The surface this antibody covers is a mostly helical patch, where tryptophans lie among lysines and a few other charged and polar side chains. It belongs to a GIY-YIG nuclease family protein from Rhodohalobacter, and the sequence used here may be just one domain of that protein. The binder is an antibody Fv, made of a heavy and a light variable domain. Every structure and every effect on binding described here is computed, not measured.

Target sequence: MGMKRNRHIYHVYILTNRHHTVLYIGMTGKGLFRIKEHIDKVNPGFIKKYNVNKLIYMERFTEVTDAIAREKQLKKWSRKKKEWLIGKDNPEWENLFLKYTKSN

Starting design: VH: EVQLVQSGAELKKPGESLKISCKASGYTFTDAFLVWVRQMPGEGLEWMGSIDADDSYKRYSLSFEGRVTFSVDKSTTTAYLQWSSLKVSDSAIYYCARIPVSPSRIFALDPWGQGTLVTVSS VL: DIVMTQSPSSLSASVGDRVTITCRASQSVRNHLNWYQQKPGKAPKVLIYAASKLQSGIPSRFSGSGSGSHFTLTISSLQPEDFATYYCQEFLTLYSITFGQGTKVEIK

Numbering runs sequentially along each chain and follows no antibody scheme. Binder residues are marked heavy or light, and the rest belong to the target.

In the starting model, heavy F33, I99, V101 and F107 gather around the target's W84. Heavy D31 forms a salt bridge with target K80, and heavy D52 and D54 do the same with target K81. The light chain meets the target at K88 and D89 and reaches over to R70. Each variant is built on the working design, the best one so far, and compared with it.

## Variant 1: heavy F107Y

What happens when heavy F107Y adds a hydroxyl to an aromatic ring in CDR-H3?

Result: The mutation is predicted to boost binding, and it enters the working design. The phenylalanine lies against target W84, G87 and K88. Tyrosine keeps those contacts and adds hydrogen bonds to the backbone of W84 and K88. Nearby, light F91 comes to rest against target K88, while light L94 loses touch with target L85. The likely benefit is a polar anchor gained without giving up the ring.

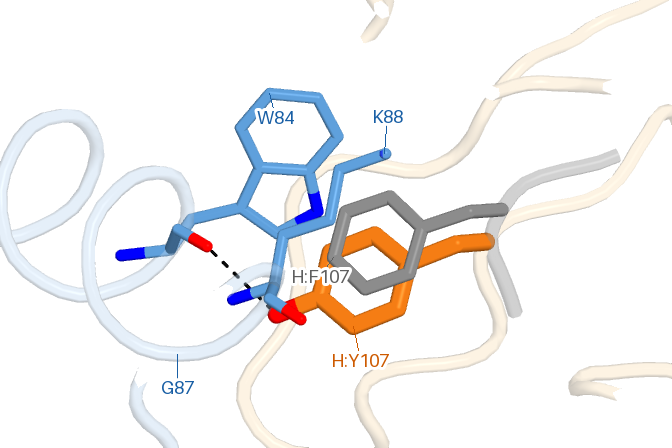
Heavy F107Y, with the old side chain in gray, the new one in orange, and target W84, G87 and K88 in blue. Only one of the repeated predictions is pictured each time, with dashes for its possible hydrogen bonds; the text goes by what most predictions agree on, which may be fewer bonds.

## Variant 2: heavy P100W

How does the design respond to heavy P100W, which trades a CDR-H3 proline for tryptophan?

Result: This variant is predicted to bind far worse and is set aside. The proline's backbone makes a hydrogen bond to target W84. With tryptophan there, the model cannot place the binder reliably, so the new contacts are unknown. Proline restricts the backbone and may hold the loop in a shape that suits W84, or tryptophan may simply be too large.

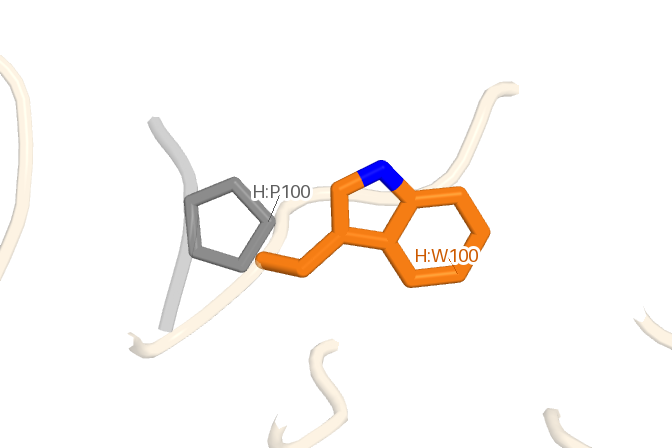
Heavy P100W laid onto the earlier design's pose, with no target residue near enough to draw.

## Variant 3: heavy V101I + light R30K + light L94I

What comes of combining conservative swaps in CDR-H3, CDR-L1 and CDR-L3, namely heavy V101I + light R30K + light L94I?

Result: The combination outperforms the working design in silico, and all three mutations are carried forward. Heavy I101 sits against target K81 and W84, as the valine did. Light K30 only grazes target D89, giving up the arginine's salt bridge and its hydrogen bond to the backbone. Light I94 keeps the leucine's contacts with target W77 and W84 and extends them to L85 and K88. That broader nonpolar contact may outweigh the lost charge pair, but this variant alone cannot assign the credit.

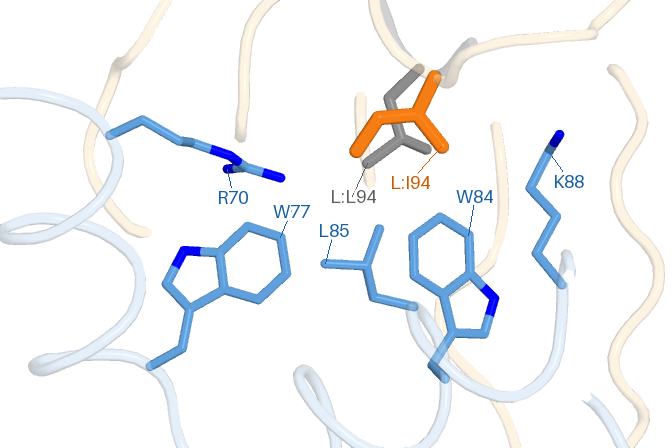
Light L94I beside target R70, W77, W84, L85 and K88.

## Variant 4: light L92G

What does removing a CDR-L3 side chain with light L92G do?

Result: Predicted binding diminishes, so the leucine stays. The backbone at this position hydrogen-bonds to target K88 with either residue. The differences appear nearby: light I94 loses contact with target L85 and K88, while light H32 gains a hydrogen bond to the K88 backbone. Glycine's flexibility may loosen the loop and cost a neighbor its fit.

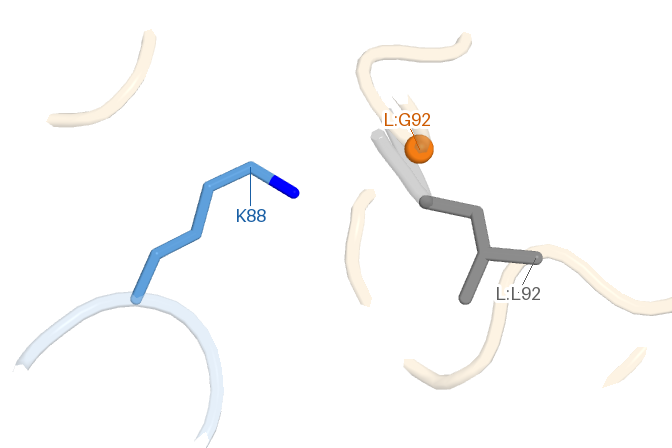
Light L92G next to target K88.

## Variant 5: heavy I101T

How does a smaller, polar side chain fare in CDR-H3, with heavy I101T?

Result: It underperforms in silico, and isoleucine is retained. Isoleucine touches both K81 and W84 on the target, whereas threonine reaches only W84. Heavy S102 picks up a contact with target K80, apparently too little to compensate. A lysine has a long hydrocarbon stem beneath its charge, so the space between K81 and W84 probably suits a nonpolar residue.

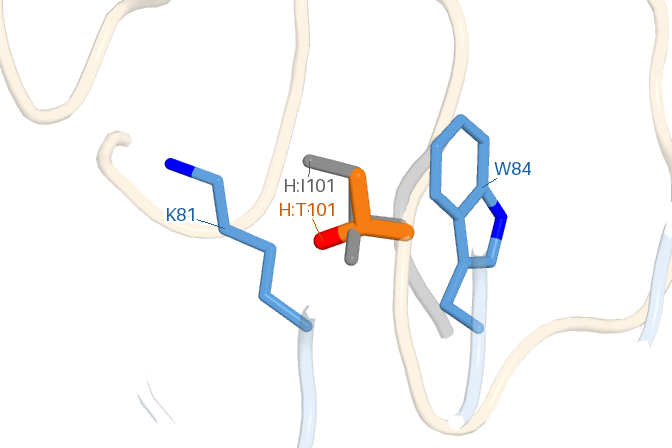
Heavy I101T with target K81 and W84.

## Variant 6: heavy D31T

What follows when heavy D31T replaces an acidic CDR-H1 residue with a neutral one?

Result: The variant is predicted to bind worse and is dropped. Aspartate forms a salt bridge with target K80, but threonine makes no lasting contact with the target. The missing charge pair is the simplest explanation.

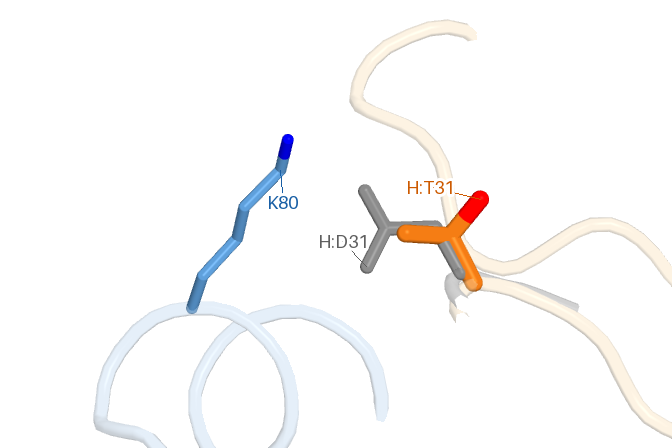
Heavy D31T near target K80.

## Variant 7: heavy I101Y + light K30Y + light I94S

What is the effect of heavy I101Y + light K30Y + light I94S, which puts tyrosines in CDR-H3 and CDR-L1 and a serine in CDR-L3?

Result: Together they are predicted to diminish binding sharply, and none is kept. Heavy Y101 still lies against target K81 and W84, and light Y30 loses even the lysine's faint contact with target D89. Light S94 gains a hydrogen bond to target R70 and stays beside W84, but lets go of W77, L85 and K88. Light F91 gains contact with target W84. The shrunken nonpolar footprint at light 94 is a plausible cause, though either tyrosine could share the blame.

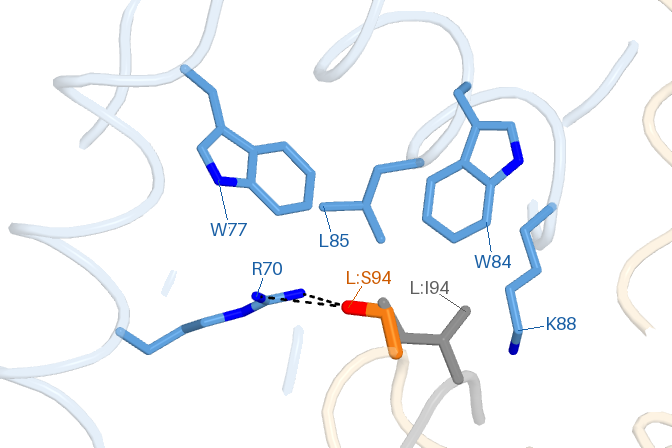
Light I94S among target R70, W77, W84, L85 and K88.

## Variant 8: light T93N

What changes when light T93N exchanges one small polar residue for another in CDR-L3?

Result: The variant is predicted to bind better and becomes the working design. Threonine and asparagine both only brush target K88, and elsewhere heavy Y57 loses its contact with target Q73. These contacts do not explain the gain.

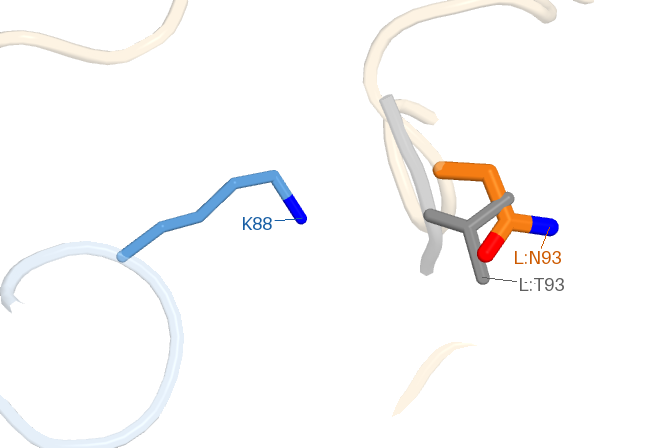
Light T93N beside target K88.

## Variant 9: heavy F33D + heavy Y107D + light F91Q

How does the interface take heavy F33D + heavy Y107D + light F91Q, which swaps aromatic rings for polar groups in CDR-H1, CDR-H3 and CDR-L3?

Result: In silico it underperforms by a wide margin, and the working design stands. Before the change, all three rings touch target W84. Heavy F33 also meets target W77, while heavy Y107 and light F91 lie along target K88. Afterward, the model finds no dependable arrangement for the complex. Stripping the aromatic surroundings from W84 probably undoes the center of the interface, although the separate effects cannot be told apart here.

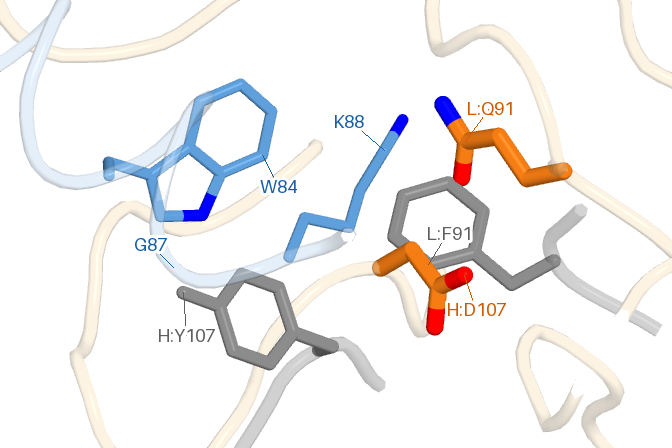
Heavy Y107D and light F91Q with target W84, G87 and K88.

## Variant 10: light F91Q

What does light F91Q do on its own?

Result: Alone, it is predicted to diminish binding, so phenylalanine remains. Glutamine preserves the backbone hydrogen bond to target K88 but lacks the ring's close fit against W84 and K88. Its CDR-L3 neighbors lose contacts too: light L92 its hydrogen bond to target K88, and light I94 its hold on target L85 and K88. Heavy Y57 regains target Q73. The ring seems both to cover the target and to support its own loop. The loss is smaller than in variant 9, suggesting that the heavy chain mutations added to the damage there.

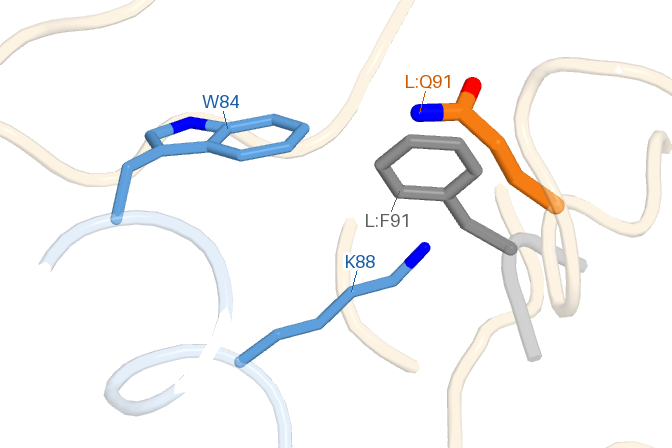
Light F91Q alongside target W84 and K88.

## Variant 11: heavy D31Y

What happens when heavy D31Y brings a large aromatic side chain into CDR-H1?

Result: The design is predicted to bind much worse, and the mutation is discarded. In the working design, aspartate both rests against target K80 and pairs with its charge. Tyrosine keeps the touch but cannot form the salt bridge, which suggests that contact alone is not enough. The contacts do not show why the penalty is larger than for threonine.

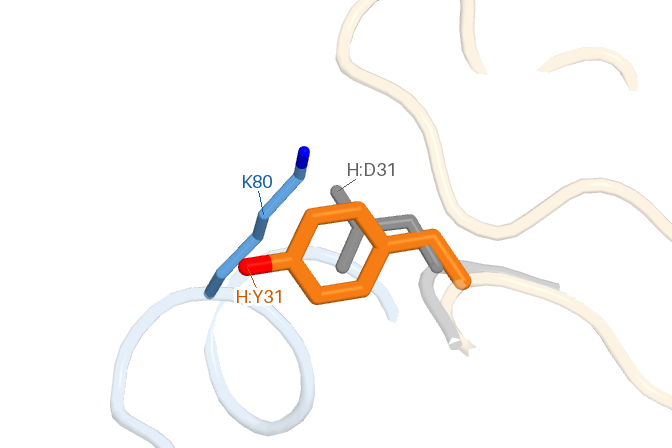
Heavy D31Y next to target K80.

## Variant 12: light I94L

How does light I94L, a return to the starting residue at this CDR-L3 position, compare?

Result: Leucine underperforms isoleucine in silico and is not adopted. Isoleucine now contacts target W84, L85 and K88, while leucine meets only W84. The two are isomers, so the difference probably lies in shape, with isoleucine branching closer to the backbone. This isolates one mutation from variant 3 and supports the idea that light L94I contributed to that gain.

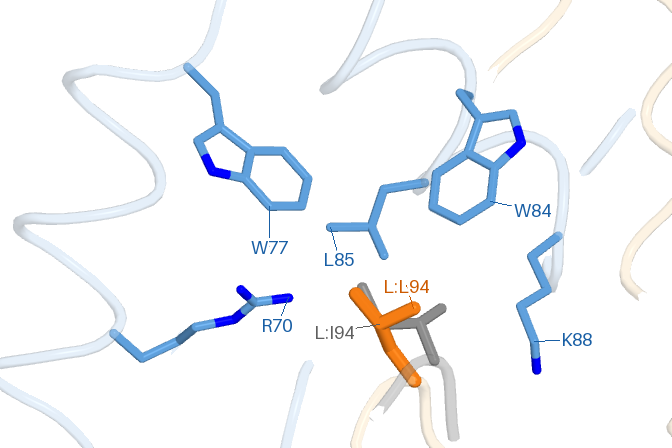
Light I94L with target R70, W77, W84, L85 and K88.

## Variant 13: heavy D31G

What comes of heavy D31G, which leaves this CDR-H1 position without a side chain?

Result: Glycine is predicted to diminish binding, and aspartate stays. The salt bridge to target K80 disappears, and no persistent contact replaces it. Threonine, tyrosine and glycine differ widely in size, yet all fall short, which points to the negative charge as the feature that matters.

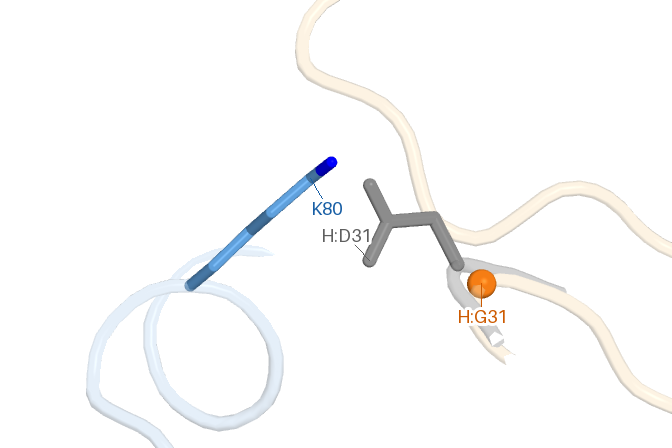
Heavy D31G beside target K80.

## Variant 14: light Y95R

What is the effect of placing a positive charge in CDR-L3 with light Y95R?

Result: This variant is predicted to bind worse, so tyrosine is kept. Tyrosine hydrogen-bonds to target R70 and Q73. Arginine instead forms a salt bridge with target E59 and leans on F61, but it also brings its charge close to that of R70. Elsewhere, heavy Y57 touches target Q73 and light H32 gains a hydrogen bond to target K88. Repulsion from R70 and the loss of the tyrosine's hydrogen bonds probably outweigh these additions.

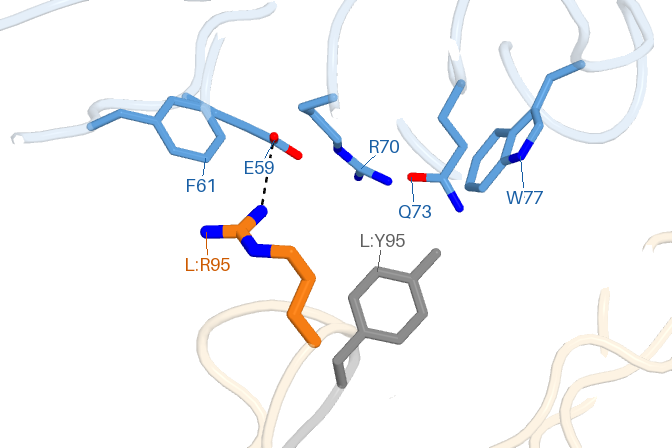
Light Y95R amid target E59, F61, R70, Q73 and W77.

## Variant 15: heavy Y107M

How does heavy Y107M fare, with a flexible nonpolar chain in place of the CDR-H3 ring?

Result: It underperforms badly in silico, leaving the working design unchanged. Methionine still touches target W84 and K88, but loses G87 and the hydrogen bonds to the target backbone. Light I94 also slips off target L85, while heavy Y57 regains target Q73. Read alongside variant 1, this suggests that both the flat ring and its hydroxyl are useful here.

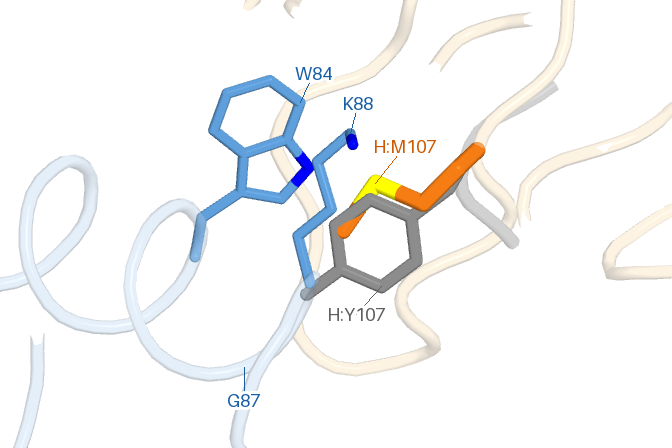
Heavy Y107M beside target W84, G87 and K88.

## The final design

The best design overall is variant 8, which carries heavy V101I + heavy F107Y + light R30K + light T93N + light L94I. It is predicted to bind far better than the starting design, and its interface is modelled with moderate confidence.

Final sequence: VH: EVQLVQSGAELKKPGESLKISCKASGYTFTDAFLVWVRQMPGEGLEWMGSIDADDSYKRYSLSFEGRVTFSVDKSTTTAYLQWSSLKVSDSAIYYCARIPISPSRIYALDPWGQGTLVTVSS VL: DIVMTQSPSSLSASVGDRVTITCRASQSVKNHLNWYQQKPGKAPKVLIYAASKLQSGIPSRFSGSGSGSHFTLTISSLQPEDFATYYCQEFLNIYSITFGQGTKVEIK

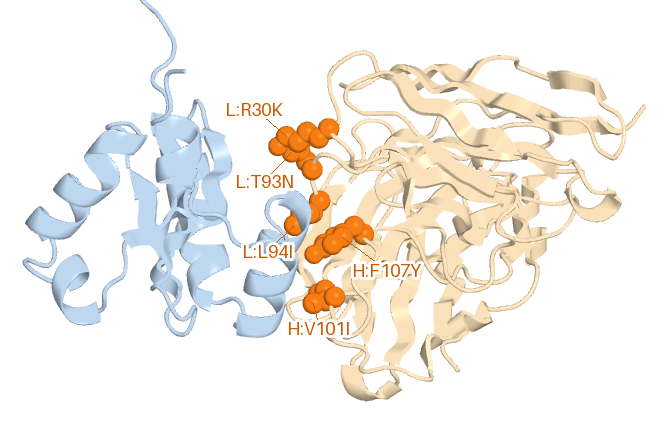
The whole final complex, with the target in pale blue, the binder in pale orange, and side chains that differ from the start as orange spheres.

## What this target wants

The predictions favor an aromatic and nonpolar enclosure around target W84 and K88. Heavy 107 does best as tyrosine, which combines ring contact with hydrogen bonds to the target backbone. Light 91 favors phenylalanine over glutamine, light 94 isoleucine over leucine, and heavy 101 isoleucine over threonine. Heavy F33 and I99 complete the enclosure, though neither is tested alone. Heavy P100 and light L92 bond to the target through their backbones and may help shape their loops. Asparagine is preferred to threonine at light 93, for reasons that remain unclear.

Around that center, the models favor complementary charges and hydrogen bonds. Heavy D31 pairs with target K80 and beats every replacement tried, and light Y95 bonds to target R70 and Q73. In the final model, heavy D52, D54 and D55 also pair with target K81, and heavy R105 with target E83, although no variant probes them.

The predictions argue against removing the acid that faces target K80, placing a positive charge beside target R70, or replacing the central rings with polar or flexible side chains. They also disfavor tryptophan at heavy 100 and glycine at light 92, where the side chain appears to matter even though the backbone makes the contact.